Scientist: The target is the tellurite resistance protein TerB from Alphaproteobacteria: MSTISPETALVYTMVIVAASDEEMTDSELTRMTGLVGYLPAFKNYNVERLRADTESCIEILSSEEGLDAVFGLIEESVSESHFDLIYAIACEVAASDGALSQEELRLLEMFRHYFAIDRLTAAAIERGIAARQKTLPSDI

The starting minibinder is: MDEEEEEEEEEEELLREYRRSLNRRFSEAAREIKENGGDLDPETLAKAFGKIFKSTTADYDRKKRER

The predicted pose of the binder on its target:
């Protein structure tokens, strides 16, 4: 099994979470594009590759043992010191529209166990991302 | 072995079953779409995967409550 770039591994993480809640719509791709442009981990990533990398992930997911293959590619493509980044990216996508679906909750659970994210680290990431999703009162 | 460690092992087993069920259902759906003359484009696949996530998660949540 060949490796993918670390940035592509982050895209695959985003695709799995995005696919769990709804169909891959233009709205979902727009949200992913925004995160790619915002998150520092993607500063060297060519955003024009996002559609192709998304399609590649979906194609792998459709193969025999495809979900395991995608998780394995992600695990092999980043160092253990960056597994918390994988979880943070998954949380960012899951939290992007505010409410977590049951599907998203189960996937985050799967990411925590697959990458052995300890409970305190996972809670800190979740709380930090939840805080960043808050809005400020607007003029009425 | 304390109760906390035993509960984590059971949860990991359920999550492996969940992942295994998703794997099987994704490949089955892709195969069925192709066999019915459908297009394996990403939008069609993603639509099928979303339905599978929903049904498989319902099964997982039910099993978790029963344990």
């Amino acid at each position: 099994m060949s490796t993918i770039s670390p940035e592509t591994a982050l895209v695959y993480t985003m695709v799995i979470v995005a696919a769990s809640d709804e169909e891959m719509t233009d709205s979902e791709l727009t949200r992913m594009t925004g995160l790619v442009g915002y998150l520092p981990a993607f500063k060297n990533y060519n955003v024009e590759r996002l559609r192709a990398d998304t399609e590649s992930c979906i194609e792998i997911l459709s193969s025999e043992e495809g979900l395991d293959a995608v998780f394995g590619l992600i695990e092999e493509s980043v160092s253990e010191s960056h597994f918390d980044l994988i979880y943070a990216i998954a949380c960012e996508v899951a939290a992007s529209d505010g409410a977590l679906s049951q599907e998203e909750l189960r996937l985050l659970e799967m990411f925590r166990h697959y990458f052995a994210i300890d409970r305190l680290t996972a809670a800190a990431i979740e709380r930090g991302i939840a805080a960043r999703q808050k809005t400020l009162p607007s003029d009425i | 072995m304390d109760e906390e460690e035993e509960e984590e092992e059971e949860e990991e087993e359920l999550l492996r079953e969940y992942r295994r069920s998703l794997n099987r259902r994704f490949s089955e759906a892709a195969r069925e779409i192709k066999e019915n003359g459908g297009d394996l484009d990403p939008e069609t696949l993603a639509k099928a995967f979303g339905k599978i996530f929903k049904s498989t998660t319902a099964d997982y949540d039910r099993k978790k409550r029963e344990r």

All structures and binding effects here are computed and still need experimental confirmation.

If the binder carries L to K at position 22, F to Y at position 49 and K to P at position 64, does it hold the target more firmly?

Colleague: No, far less firmly in the prediction, so we keep the starting design. There, binder L22 rests against target L67, and binder F49 against target L61 and S62. The candidate has no reliable docked arrangement. Adding a charge and a hydroxyl to greasy contacts could be costly, and proline could disturb the second helix, but these effects can't be separated.

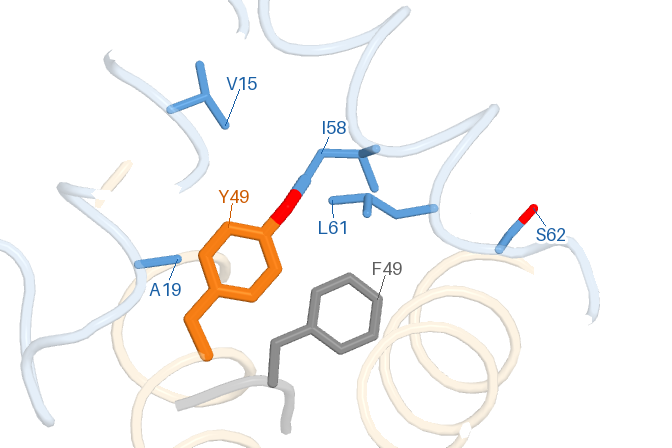
F to Y at position 49, with the old side chain gray, the new one orange, and target residues including I58, L61 and S62 blue. Dashes in these pictures mark polar contacts in a single prediction; the text goes by what most predictions agree on, which may be fewer bonds.

Scientist: Is E to K at position 12 positive, negative or null for affinity?

Colleague: Most likely null, by the prediction, so it isn't kept. Binder E12, in the first helix, lies against target H113, while lysine only grazes it. That contact seems to contribute little.

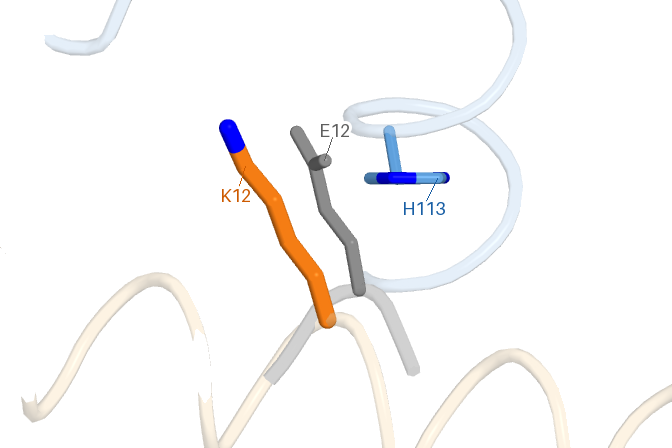
E to K at position 12, beside target H113.

Scientist: Is N to Q at position 23 worth pursuing?

Colleague: Yes, it's predicted to bind better and becomes the current lead. Binder N23 hydrogen-bonds to the backbone of target G66, L67 and D68, and to the D68 side chain. Glutamine gives up the G66 bond, keeps the others and adds packing against D68. Its extra methylene may let the same amide fit more snugly.

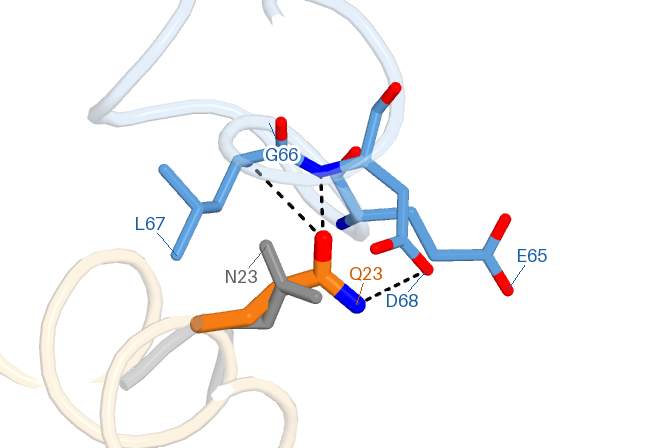
N to Q at position 23, with target E65, G66, L67 and D68.

Scientist: How does binding shift with S to Q at position 27, K to R at position 47 and T to S at position 57?

Colleague: It's expected to weaken sharply, so none is kept. Binder Q27 gains contact with target E64, but position 47 loses target E23. Without threonine's methyl group, position 57 keeps target E103 and loses Q102 and R106. Binder Q23 also loses its hydrogen bond to the target D68 side chain. Any of those losses could contribute.

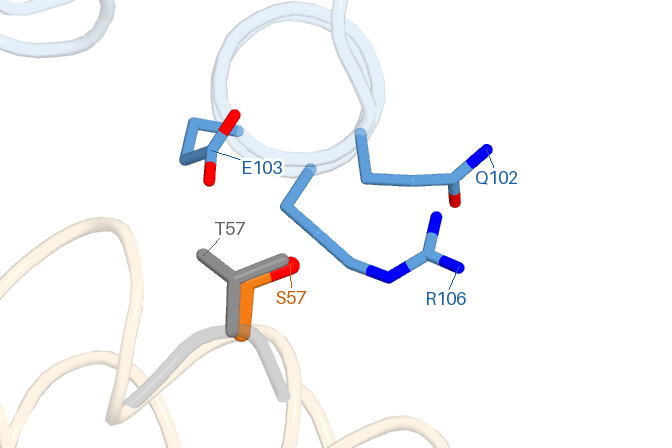
T to S at position 57, with target Q102, E103 and R106.

Scientist: Does D to N at position 61 weaken binding?

Colleague: No, predicted binding looks unaffected, and the current lead stays. Binder D61 forms a salt bridge with target R106, whereas neutral asparagine hydrogen-bonds to target Q102 and R106. Those bonds may offset losing both that bridge and the one between binder K64 and target E109.

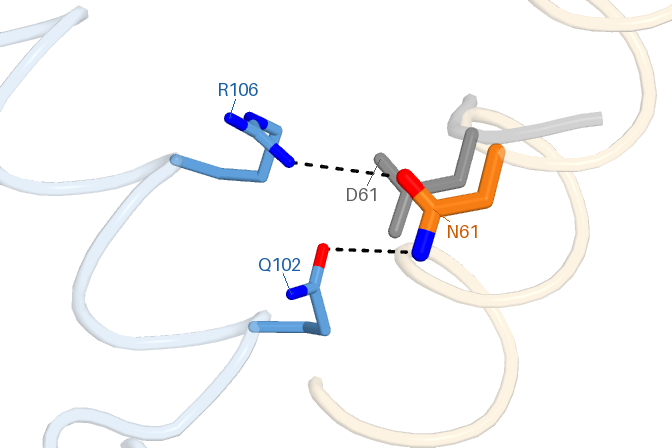
D to N at position 61, with target Q102 and R106.

Scientist: What's the net effect of E to Y at position 12, K to L at position 47 and Y to L at position 60?

Colleague: No net effect is predicted, and they aren't carried forward. Positions 12 and 47 now only brush the target. Binder L60 still leans on target R106 but lacks tyrosine's hydrogen bond to target E109, suggesting that bond is dispensable.

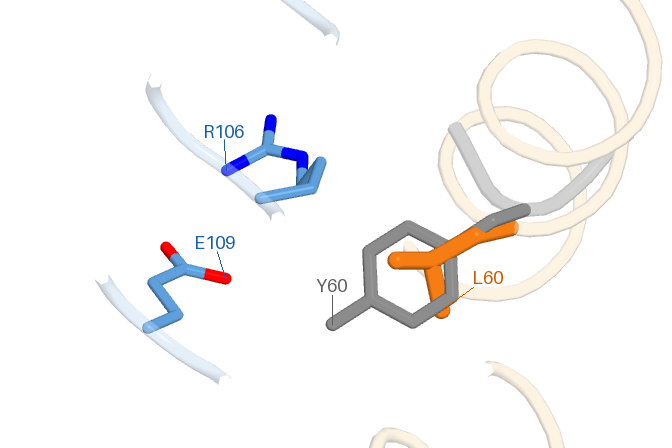
Y to L at position 60, with target R106 and E109.

Scientist: With E to A at position 9, does the binder hold on more firmly?

Colleague: No, about as firmly as before in the model, so glutamate stays. Neither side chain makes lasting contact with the target from this spot early in the first helix.

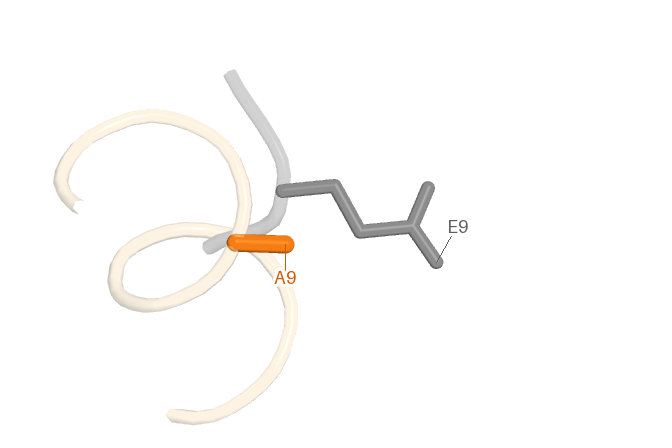
E to A at position 9, with no target residue near enough to draw.

Scientist: How do you rate E to K at position 8, L to M at position 15 and A to P at position 30 for affinity?

Colleague: Positive, the prediction says, and all three enter the current lead. Binder M15 keeps leucine's contacts with target E109 and H113 and also reaches M110. Binder P30 touches target S62 as alanine does, and position 8 stays off the interface. Elsewhere, binder F26 gains target L67, and binder F49 gains target I58. Fuller hydrophobic packing may explain the gain, though no single change can take the credit.

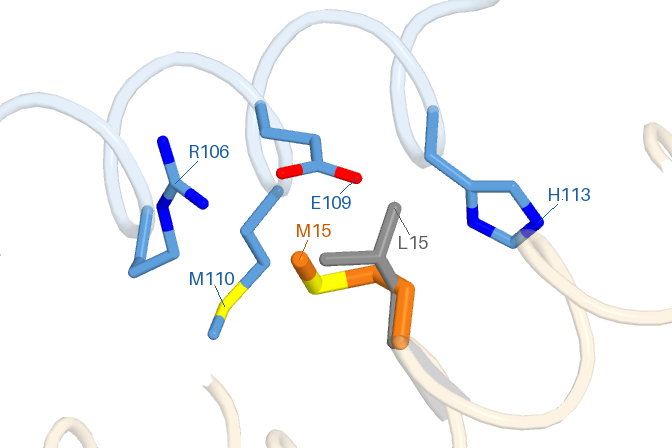
L to M at position 15, with target R106, E109, M110 and H113.

Scientist: Is a candidate with P to F at position 42, A to E at position 46 and K to E at position 64 worth pursuing?

Colleague: Not for binding, which is computed to be unchanged, so the current lead stands. Binder F42 adds contact with target I58, and binder E46 settles against target M24 and I58. At position 64, a like-charge pairing with target R106 becomes a salt bridge. These look favorable, so the contacts don't explain the result.

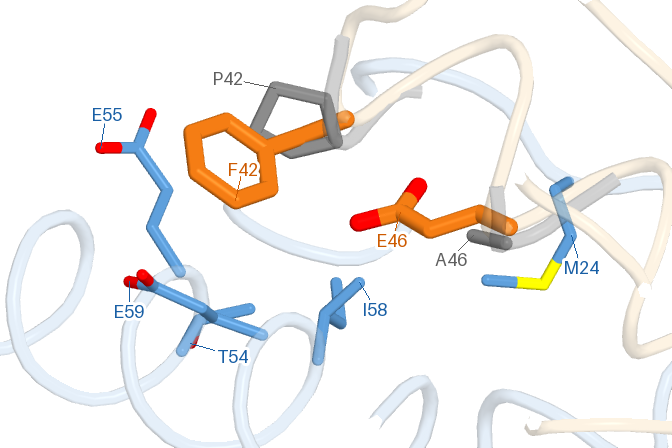
A to E at position 46 and P to F at position 42, with target residues including M24, E55 and I58.

Scientist: How does binding shift with F to V at position 49?

Colleague: It's predicted to weaken, so phenylalanine stays. From the second helix, that ring covers target I58, L61 and S62, while valine only skims target A19 and L61. Binder L45 also loses its packing against target I58 and S62. Valine is probably too small to fill this space.

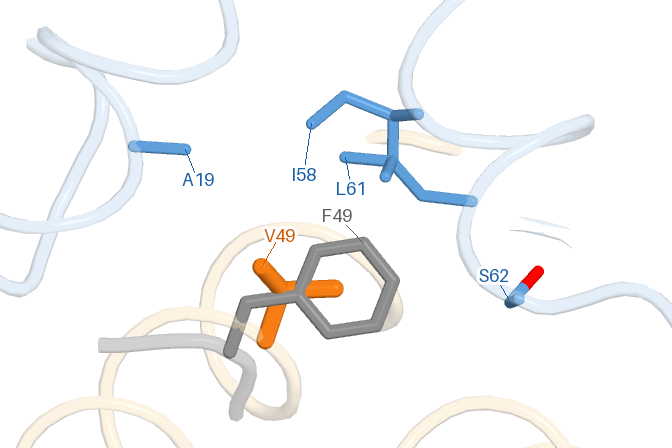
F to V at position 49, with target A19, I58, L61 and S62.

Scientist: Does L to F at position 45 weaken binding?

Colleague: Yes, in the model it does, and leucine is retained. Both side chains sit against target I58 and S62, so the contacts alone don't account for it. The rigid ring may fit less comfortably there.

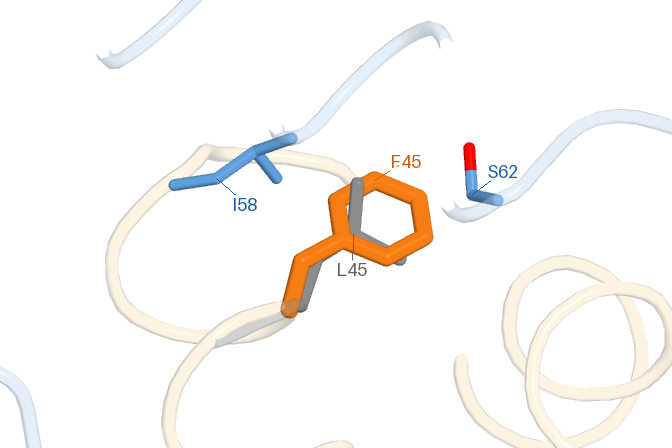
L to F at position 45, with target I58 and S62.

Scientist: What's the net effect of M to L at position 15, Q to E at position 23 and D to E at position 39?

Colleague: A net loss in predicted binding, so all three are dropped. Binder L15 touches the same residues as methionine, and position 39, in the loop, has no stable target contact. Binder E23 still bonds to the target backbone, but replaces a hydrogen bond to the target D68 side chain with a nearby like charge. Repulsion is a plausible cause, though this candidate doesn't isolate it.

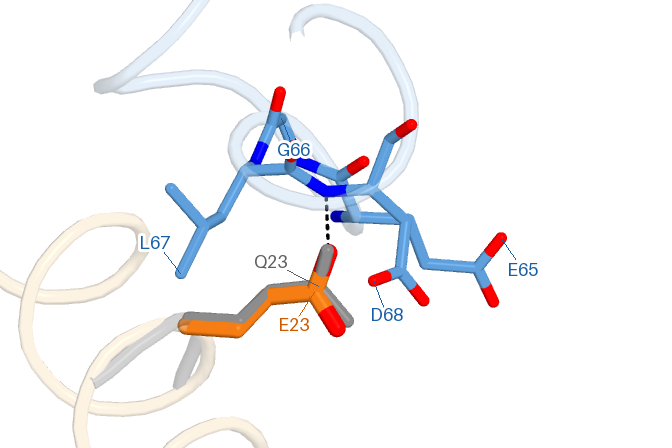
Q to E at position 23, with target E65, G66, L67 and D68.

Scientist: Given K to N at position 51, F to Q at position 53 and Y to D at position 60, does the binder hold on more firmly?

Colleague: No, it's predicted to hold far less firmly, and the current lead stays. In that lead, binder F53 nestles against target A19, S20, E103 and L107, binder Y60 meets target R106 and E109, and binder K51 hardly reaches target E22. The candidate can't be placed on the target with confidence. Trading both aromatic rings for polar groups may remove important packing, but the individual effects are unknown.

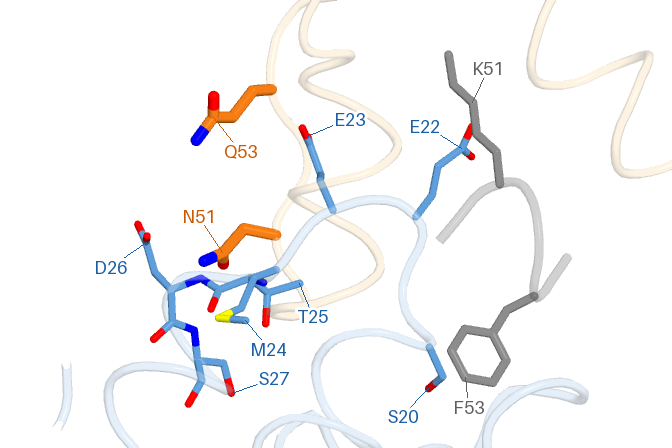
F to Q at position 53 and K to N at position 51, overlaid on the earlier design's pose, with target residues including S20, E22 and E23.

Scientist: How do you rate P to A at position 42?

Colleague: Null for predicted affinity, so proline remains. Alanine keeps the contact with target E55 and adds I58. This position in the second helix appears tolerant.

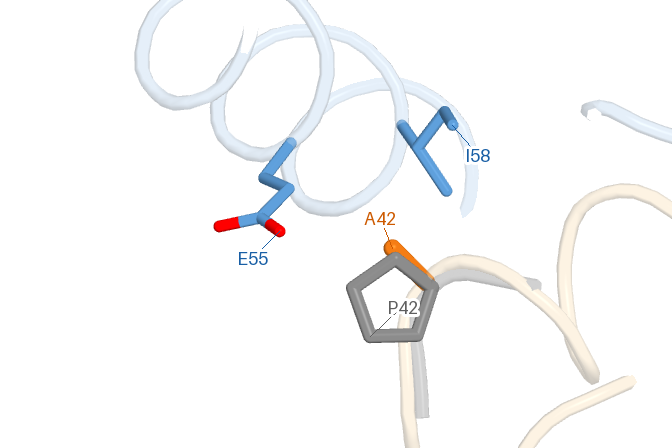
P to A at position 42, with target E55 and I58.

Scientist: Is Y to F at position 60 worth pursuing?

Colleague: Not for binding, which is modelled as unchanged, so we keep tyrosine. Removing the hydroxyl ends the hydrogen bond to target E109, while the ring still lies along target R106. As with leucine earlier, that bond seems to matter little.

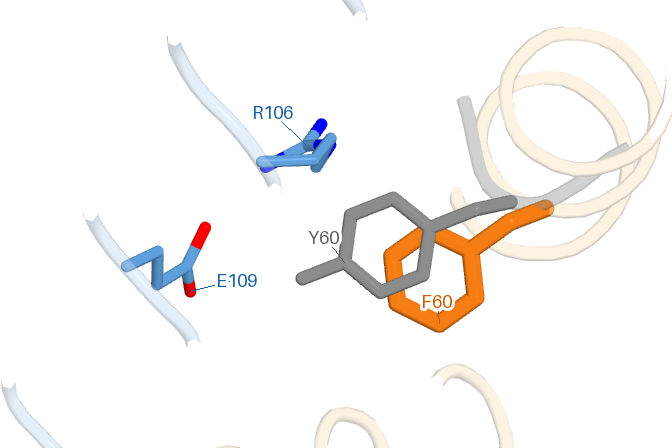
Y to F at position 60, with target R106 and E109.

Scientist: How does binding shift with R to E at position 16?

Colleague: It isn't expected to shift, and arginine stays. Neither residue engages the target consistently in this comparison, which may be why reversing the charge is tolerated. Binder R19 loses contact with target L67 at no apparent cost.

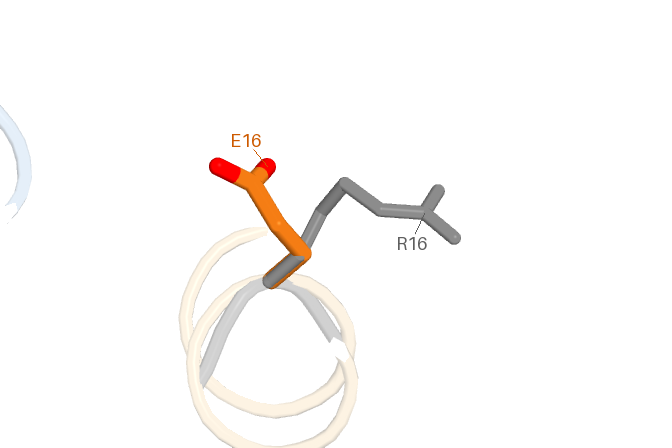
R to E at position 16, with no target residue near enough to draw.

Scientist: Does F to W at position 53 weaken binding?

Colleague: Yes, it's predicted to, so it isn't kept. Tryptophan retains target A19, S20, E103 and L107 and also reaches I16, while binder E11 ends up near the like charge of target E109. The bigger ring may crowd the site despite touching more of it.

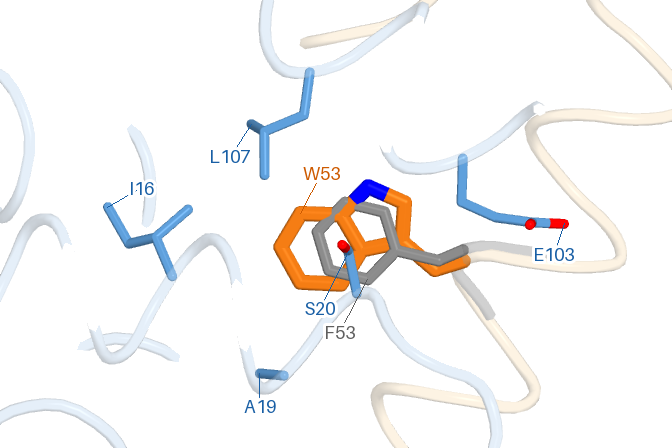
F to W at position 53, with target I16, A19, S20, E103 and L107.

Scientist: What's the net effect of F to I at position 53?

Colleague: A net gain in predicted binding, making this the current lead. Isoleucine meets target A19, S20, E103 and L107, just as phenylalanine does. Binder L22 gains target M110, while binder F26 loses target L67. Given the tryptophan result, a compact hydrophobic side chain may let the helices seat better.

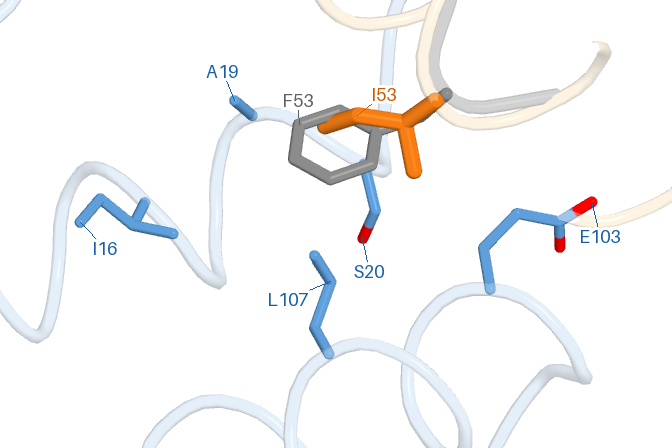
F to I at position 53, with target I16, A19, S20, E103 and L107.

Scientist: Which design is best overall?

Colleague: That one, which combines K8, M15, Q23, P30 and I53. Its interface is modelled with confidence, and it's predicted to bind far better than the start. Its sequence is: MDEEEEEKEEEEELMREYRRSLQRRFSEAPREIKENGGDLDPETLAKAFGKIIKSTTADYDRKKRER

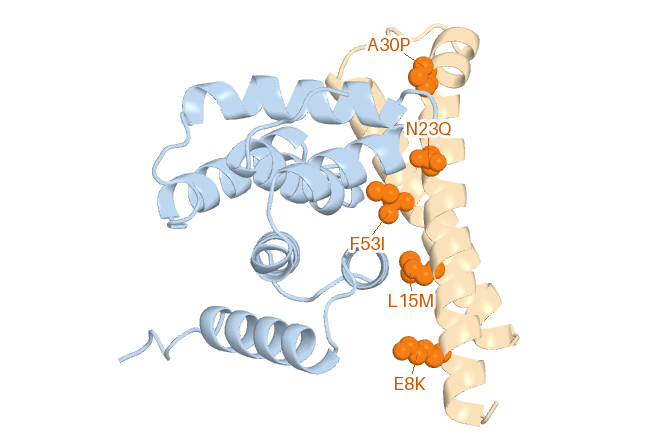
The whole final complex, with the target pale blue, the binder pale orange and side chains that differ from the start as orange spheres.

Scientist: So what does this target want from a binder?

Colleague: The predictions favor hydrophobic side chains of well-matched size. On the second helix, that means binder L45 and F49 against the target patch of I58, L61 and S62, and compact I53 against target A19, S20 and L107. On the first, binder M15 and L22 lie against target M110, though neither is tested alone. Near target D68, they favor neutral glutamine at position 23, which can both donate and accept hydrogen bonds, alongside a salt bridge from binder R19.

They argue against shrinking position 49 to valine or adding aromatic bulk at 45 or 53. Less certainly, because the changes come in groups, they disfavor polar replacements at 22, 49 and 53, a negative charge at 23 and serine at 57. Binder positions 9, 12, 16, 42, 60 and 61 each tolerate a change, and an added salt bridge or extra contact doesn't by itself promise better predicted binding.